A binder at this site on the tail assembly chaperone protein from unclassified Schitoviridae faces mixed chemistry: helices bearing polar amides and aromatic rings lie beside a strand with charged and aliphatic side chains. The binder here is a 116-residue nanobody, compared across a ranked series of variants. Every structure and binding outcome is computed, and none is measured.

Target: MTSIKAPVKRKHFRFWAGEVTMVIDGGNGELAPLTVKTNCMTVVGDKDKLLPNDIAKAQQTLQVTVYKTMGDEFSKVKDVIAVTILFSTYMGYLSDEELKITTQQQEVEAKEPPAAANDPYSK

Starting nanobody: QLQLVESGGGLVQAGGSMRLSCAASGTFYFLTMGWHRQAPGKQRELVAKINKLITIYDDSVKGRFTISRDNTKNTVYLQMNSLKVEDTAVYYCAARLLLDPSTIYWGQGTQVTVSS

Folding the sequences together gives this model.
Amino acid sequence: MTSIKAPVKRKHFRFWAGEVTMVIDGGNGELAPLTVKTNCMTVVGDKDKLLPNDIAKAQQTLQVTVYKTMGDEFSKVKDVIAVTILFSTYMGYLSDEELKITTQQQEVEAKEPPAAANDPYSK
Amino acid sequence: QLQLVESGGGLVQAGGSMRLSCAASGTFYFLTMGWHRQAPGKQRELVAKINKLITIYDDSVKGRFTISRDNTKNTVYLQMNSLKVEDTAVYYCAARLLLDPSTIYWGQGTQVTVSS
């Protein structure tokens, strides 16, 4: 007998855009600033309340995203001096399945290597 | 209010090792945590600091000192190996918050004395 399907669990998702300001080795032992912009999404506890902890978690996630974005170039980084939130908006109270519908064109094709993804957030 | 509490200082012979700890009160998120030191008659100088992505060391301690962080205990450590008489100083824990990085928060300091 198949079991009754568990209720779909939803979470509050929030979108963030920000930048990380770093100091890099400019190649002659001279230090230079570098600012990299990126986006992330986080789970938050409430649609309408932004708590300090929610902002700090987004700032941590932006740093990790910049690290991934820089790849091998990260070896030049000598300091991280600021993390700035530039924009944020609430996305919705969504299940993981609902969230994946907006981004899952890549996973539907995952049995073959995906083409350059048709990501609805890439604009 | 953020408070930083250092421990682990004392007297050690040259060539020895010592570990400093700094526990932060509360549930704060940090841009950086780290250690500075001030020897007699000198200005306070950076020793090491740690950020989510990287660690940073003063050249004089590279290869001898290791900074690490335990986020579950909100604590930063400084492992000091191959200690030299020149490492004698008061060591201060320091932190900057992610939400307001303009202020440096300082501990009370702990004395490290390296005898020859």
């Amino acid at each position: 007998m198949t079991s009754i399907k568990a209720p779909v669990k939803r979470k509050h998702f929030r979108f963030w855009a920000g930048e990380v300001t770093m100091v890099i080795d400019g190649g002659n032992g001279e230090l230079a600033p570098l600012t990299v912009k990126t986006n992330c999404m986080t789970v938050v506890g409430d649609k309408d309340k932004l708590l300090p902890n929610d902002i700090a978690k987004a700032q941590q996630t932006l740093q990790v995203t910049v690290y991934k974005t820089m790849g091998d170039e990260f070896s030049k980084v000598k300091d991280v001096i600021a993390v700035t939130i530039l924009f944020s908006t609430y996305m919705g109270y969504l299940s993981d399945e609902e969230l994946k519908i907006t981004t899952q064109q890549q996973e539907v094709e995952a049995k073959e290597p995906p083409a350059a993804a048709n990501d609805p957030y890439s604009k | 209010q953020l408070q930083l509490v250092e421990s682990g200082g004392g007297l050690v012979q040259a060539g020895g090792s010592m570990r400093l700890s700094c526990a932060a009160s509360g549930t704060f998120y940090f841009l950086t945590m780290g250690w500075h030191r001030q020897a007699p008659g000198k200005q306070r100088e950076l020793v090491a600091k740690i950020n989510k992505l990287i660690t940073i060391y003063d050249d004089s301690v590279k290869g001898r000192f290791t900074i690490s962080r335990d986020n579950t205990k909100n604590t930063v450590y400084l492992q000091m190996n191959s200690l030299k008489v020149e490492d004698t100083a008061v060591y201060y824990c320091a932190a900057r918050l992610l939400l307001d990085p303009s202020t440096i928060y300082w501990g009370q300091g702990t004395q490290v004395t390296v005898s020859s």

Numbering is sequential along each chain and follows no antibody scheme. All mutations are in the binder, and each candidate is built on and compared with the running best, initially the starting nanobody.

## Candidate 1: L53N+I54F

In CDR2, Leu53 rests against the target's Gln63, Tyr67 and Phe74, and Ile54 against Phe74, Asp79 and Val80. The predicted outcome of L53N+I54F is a large loss of affinity. No reliable pose emerges, so the contacts cannot show whether polarity at 53 or bulk at 54 is responsible.

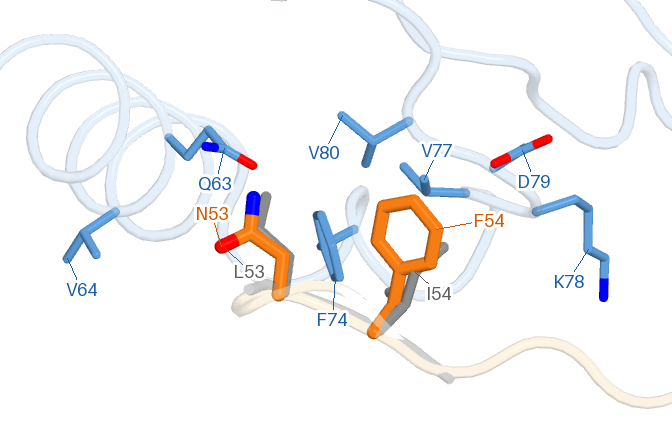
L53N+I54F is overlaid on the earlier pose near target Gln63, Phe74 and Val80, with old side chains gray, new ones orange and target residues blue. Each close-up shows one of several predicted models, with close polar atoms joined by dashes; the text goes by what most predictions agree on, which may be fewer bonds.

## Candidate 2: K52I+L53I

Lys52 in CDR2 lies against target Gln60 and Val64, beside Leu53 on Gln63, Tyr67 and Phe74. Following K52I+L53I, the binder is expected to bind more tightly, and it becomes the running best. Both isoleucines keep the old contacts, while Ile52 adds target Gln63 and Ile53 adds Val64 and Val80. Their β-branched shapes probably fit this patch more closely, though neither mutation can be credited alone.

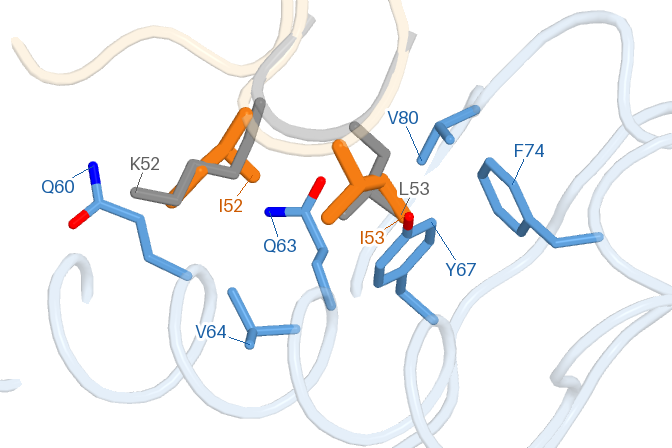
K52I+L53I is shown with target Gln60, Gln63, Val64 and Val80.

## Candidate 3: I52L+L98F

Ile52 touches target Gln60, Gln63 and Val64. Leu98 in CDR3 meets Ala56, Gln59 and Gln60, with a backbone hydrogen bond to Gln59. Carrying I52L+L98F, the binder is predicted to bind far less readily. It cannot be placed with confidence; altered branching or the larger ring may fit the helix poorly.

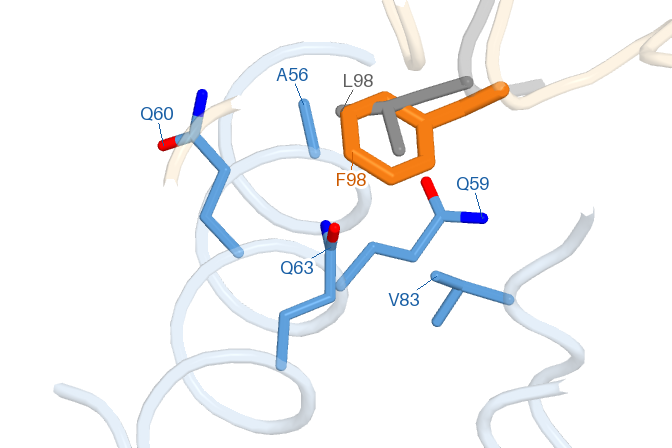
L98F is overlaid on the earlier pose near target Ala56, Gln59 and Gln60.

## Candidate 4: I54L+L99Y

In the running best, Ile54 contacts target Phe74, Val77 and Lys78, while Leu99 in CDR3 contacts Pro52 and Ile55. Modelled binding after I54L+L99Y is about unchanged, and the pair is not kept. Leu54 touches target Phe74 and Asp79, Tyr99 finds no stable partner, and binder Pro101 gains contact with Ala82. This suggests that the contacts at 99 are dispensable.

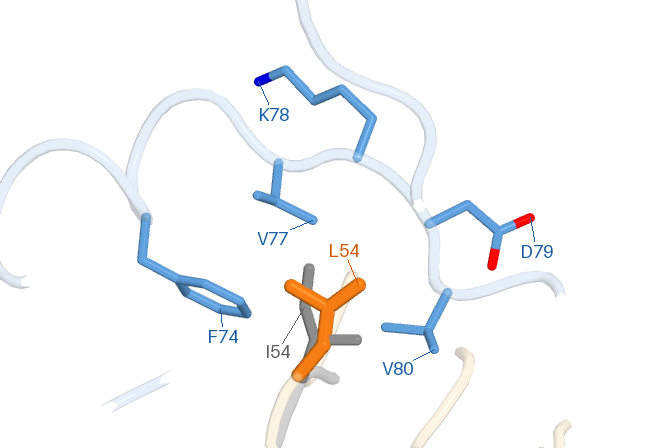
I54L is shown with target Phe74, Val77, Lys78 and Asp79.

## Candidate 5: P101Q

Pro101 in CDR3 only grazes target Ile81 and Ala82. P101Q seems to help predicted binding and is carried forward. Gln101 hydrogen-bonds to the backbone of target Val83, and binder Arg96 to that of Ile81, although binder Tyr29 loses its hydrogen bond to target Asn53 and binder Leu31 leaves Ile81. The gain plausibly comes from glutamine's ability to bond with the strand, or from freeing the loop of proline's constraint.

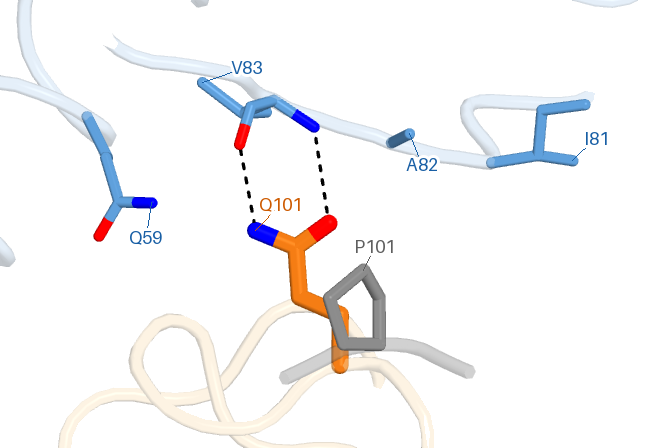
P101Q is shown with target Ile81, Ala82 and Val83.

## Candidate 6: I52N+I54D

Ile52 covers target Gln60, Gln63 and Val64, and Ile54 covers Phe74, Val77 and Lys78. Our model suggests that I52N+I54D severely hinders recognition of the target. No dependable pose results. Burying an amide and a carboxylate against nonpolar groups probably costs more in lost hydration than it returns.

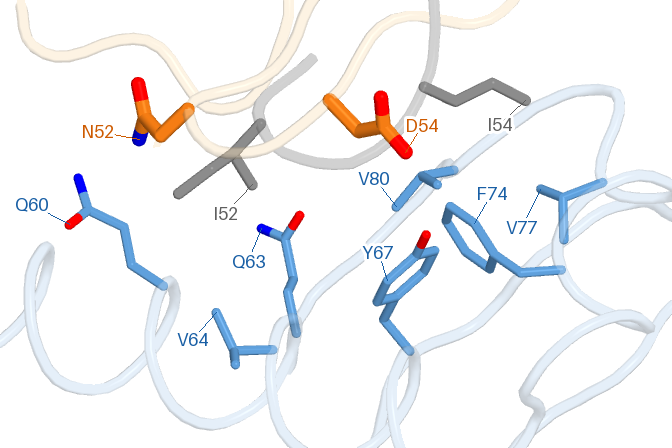
I52N+I54D is shown with target Gln60, Val64, Phe74 and Val77.

## Candidate 7: I53S+I54W

Ile53 nestles among target Gln63, Val64, Tyr67, Phe74 and Val80, with Ile54 alongside on Phe74, Val77 and Lys78. For I53S+I54W, the prediction is a large loss of affinity. The binding geometry is uncertain, but serine may leave the hydrophobic patch uncovered while tryptophan crowds its edge.

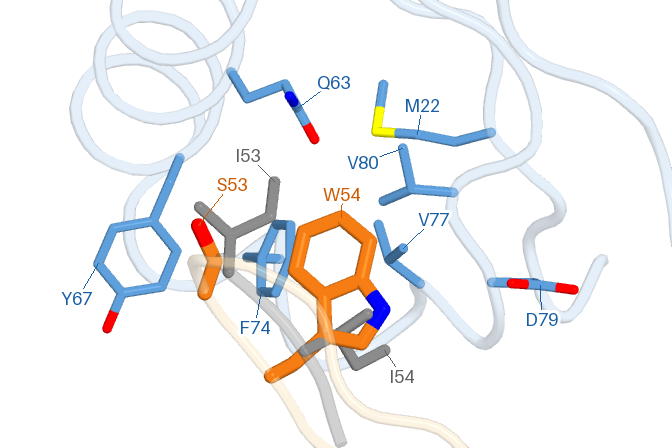
I53S+I54W is overlaid on the earlier pose near target Tyr67, Phe74 and Val80.

## Candidate 8: I53V

This mutation trims one carbon from Ile53, which spans target Gln63, Val64, Tyr67, Phe74 and Val80. Following I53V, the binder is expected to bind about as tightly as the running best, which retains isoleucine. Val53 holds all of those contacts except Val80, suggesting that a smaller β-branched hydrophobe suffices.

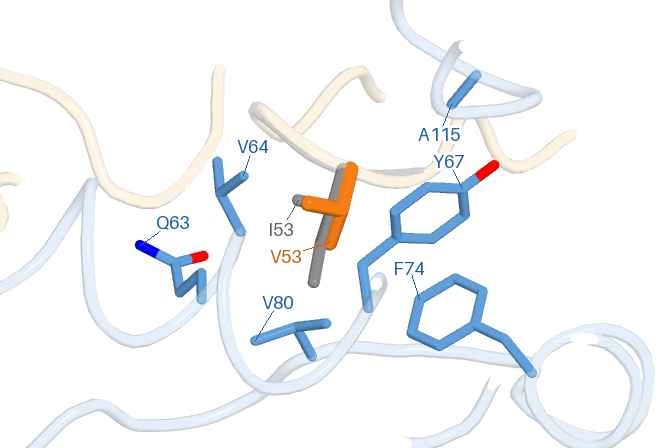
I53V is shown near target Val64, Tyr67, Phe74 and Val80, with the old binder overlaid on the new pose.

## Candidate 9: R96P

Arg96 in CDR3 hydrogen-bonds to the backbone of target Ile81. With R96P, the modelled binder engages the target far less readily. Pro96 makes no lasting contact, binder Tyr29 leaves target Ala56 and Gln60, and binder Asn51 leaves Val80. Changes in both other loops suggest that proline distorts CDR3 and the binder's seating, beyond removing a hydrogen bond.

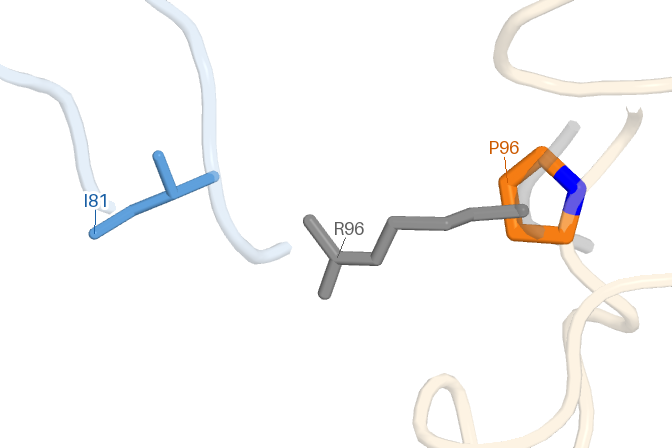
R96P is shown with target Ile81.

## Candidate 10: T32W+L99S

Thr32 in CDR1 just brushes target Val80, while Leu99 lies on Pro52, Ile55 and Ala56. Computed binding after T32W+L99S is improved, and both mutations join the running best. Neither new residue touches the target consistently. Binder Leu31 regains target Ile81, but Arg96 loses its hydrogen bond and Leu98 loses target Gln60 and Val83. These contacts do not explain the gain.

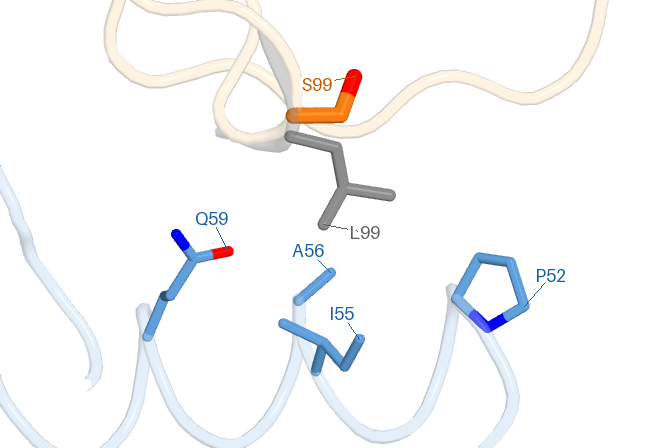
L99S is shown with target Pro52, Ile55 and Ala56.

## Candidate 11: I53L+D100G

Ile53 still contacts target Gln63, Val64, Tyr67, Phe74 and Val80, whereas Asp100 in CDR3 has no regular partner. I53L+D100G seems to hurt predicted binding. Leu53 misses Val64 and Val80, binder Ile52 also loses Val64, and Gly100 stays unengaged. Leucine's branching may suit the patch less well, though glycine's flexibility could contribute.

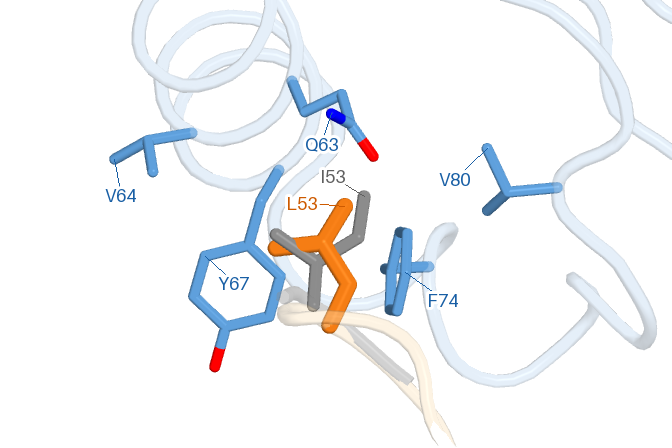
I53L is shown with target Val64, Tyr67, Phe74 and Val80.

## Candidate 12: I53F+Q101M

Ile53 occupies the patch between target Val64, Phe74 and Val80, and Gln101 bonds to the backbone of target Val83. Our model suggests that I53F+Q101M greatly hinders recognition. The binder shifts, with Phe53 exchanging target Val80 for Pro114, and Met101 resting on Ala82 and Val83 without the hydrogen bond. The ring may be too large for the original fit, but the two effects cannot be separated.

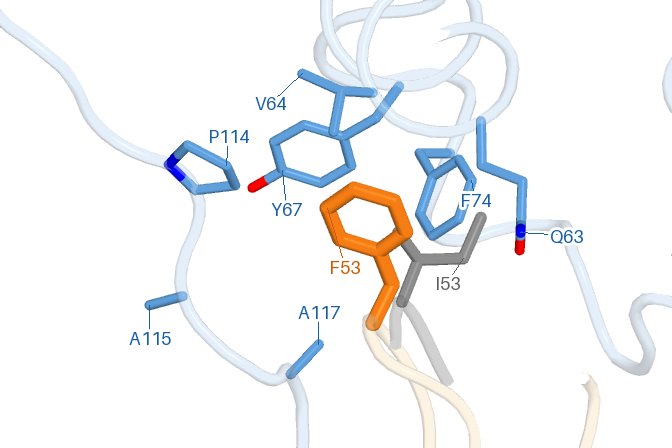
I53F is shown near target Tyr67, Phe74 and Pro114, with the old binder overlaid on the new pose.

## Candidate 13: Y29L+I53S

Tyr29 in CDR1 leans on target Asn53 and Ala56, while binder Ile53 fills the patch around target Val64 and Phe74. The predicted outcome of Y29L+I53S is a steep fall in affinity. Leu29 reaches target Ala56, Lys57 and Gln60, but Ser53 retains only Phe74. Lost nonpolar packing is a likely cause, consistent with candidate 7, although neither candidate isolates serine.

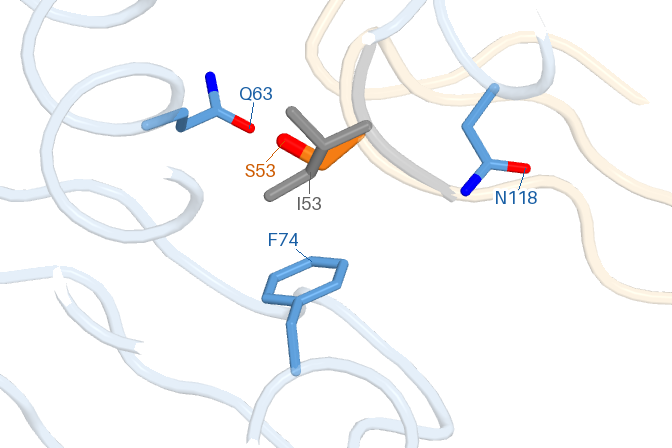
I53S is shown near target Gln63 and Phe74, with the old binder overlaid on the new pose.

## Candidate 14: L31F+L98M

Leu31 in CDR1 touches target Ile81, and Leu98 touches Ala56 and Gln59. Bearing L31F+L98M, the binder is predicted to bind much less readily. No trustworthy pose is available to explain this, though a bulkier or longer side chain may not fit where these leucines sit.

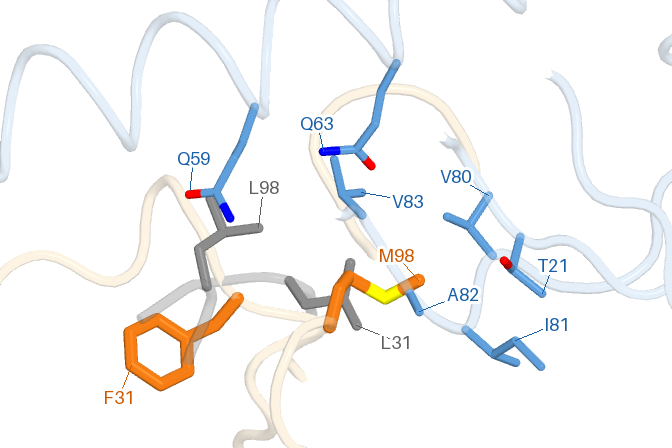
L31F+L98M is overlaid on the earlier pose near target Gln59, Ile81 and Val83.

## Candidate 15: I53L+I56Q

Ile53 bridges the target's helical patch and Val80, while Ile56 in CDR2 lies against target Asp79. After I53L+I56Q, the binder is expected to attach less readily. Gln56 only skims target Lys78 and Asp79. Leu53 again misses Val64 and Val80, and Ile52 again loses Val64. The repeated pattern points to leucine's shape, without excluding a cost from glutamine.

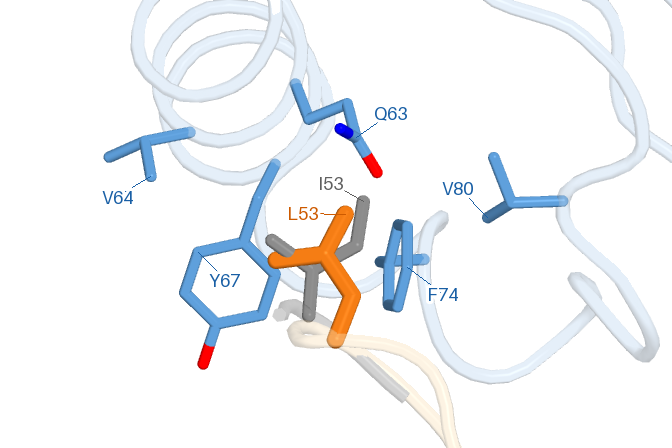
I53L is shown with target Gln63, Val64 and Val80.

## Candidate 16: L98H

Leu98 sits against target Ala56 and Gln59, with a backbone hydrogen bond to the latter. Modelled binding after L98H is reduced. His98 keeps these interactions and adds contact with target Val83 and a hydrogen bond to Gln63, so the contacts alone do not account for the result. Partly burying a polar ring may cost more than the new bond repays.

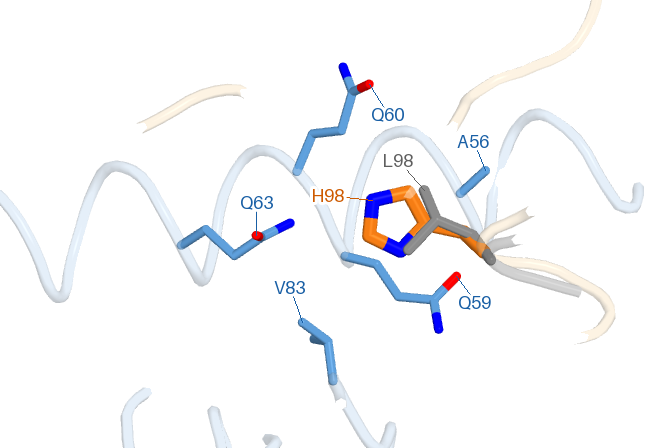
L98H is shown with target Ala56, Gln59, Gln63 and Val83.

## The overall best

Candidate 10, which carries K52I+L53I, P101Q and T32W+L99S, is the overall best. Its predicted binding is far better than that of the starting nanobody, and its interface is modelled with confidence.

Final nanobody: QLQLVESGGGLVQAGGSMRLSCAASGTFYFLWMGWHRQAPGKQRELVAKINIIITIYDDSVKGRFTISRDNTKNTVYLQMNSLKVEDTAVYYCAARLLSDQSTIYWGQGTQVTVSS

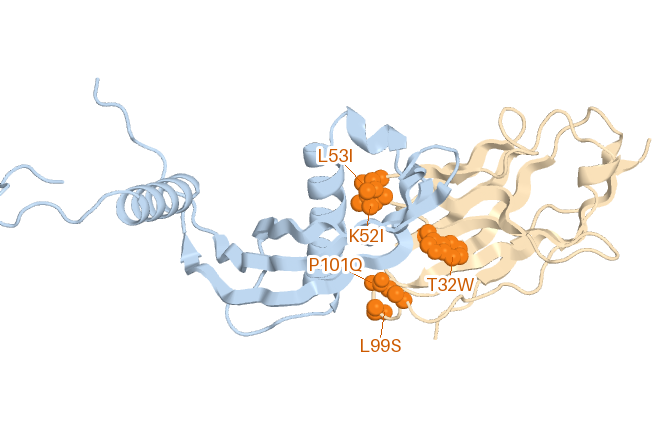
The final complex shows the target in pale blue and the binder in pale orange, with side chains that differ from the start as orange spheres.

## What this target wants

The predictions favor compact aliphatic side chains at binder positions 52 to 54, covering the target from Gln60 and Val64 to Tyr67, Phe74 and Val80. The evidence is clearest at 53, where β-branched isoleucine and valine fare alike. Nearby, binder Ile56 rests on target Asp79. Binder Lys49 forms a salt bridge with Asp79 and Asn51 a hydrogen bond with target Gln63, though neither binder residue is varied here.

In CDR3, the predictions favor Leu98 against the helix and Gln101 bonding to the strand backbone, while position 99 needs no target contact. CDR1 supplies packing through Tyr29 and Leu31. Trp32 and Ser99 are favored as a pair, for reasons that remain unclear.

Single mutations argue against proline at 96 or 101 and histidine at 98. Paired mutations argue, less directly, against polar or charged replacements at 52 to 54, aromatic rings at 53 or 54, leucine at 53, and larger side chains at 31 or 98.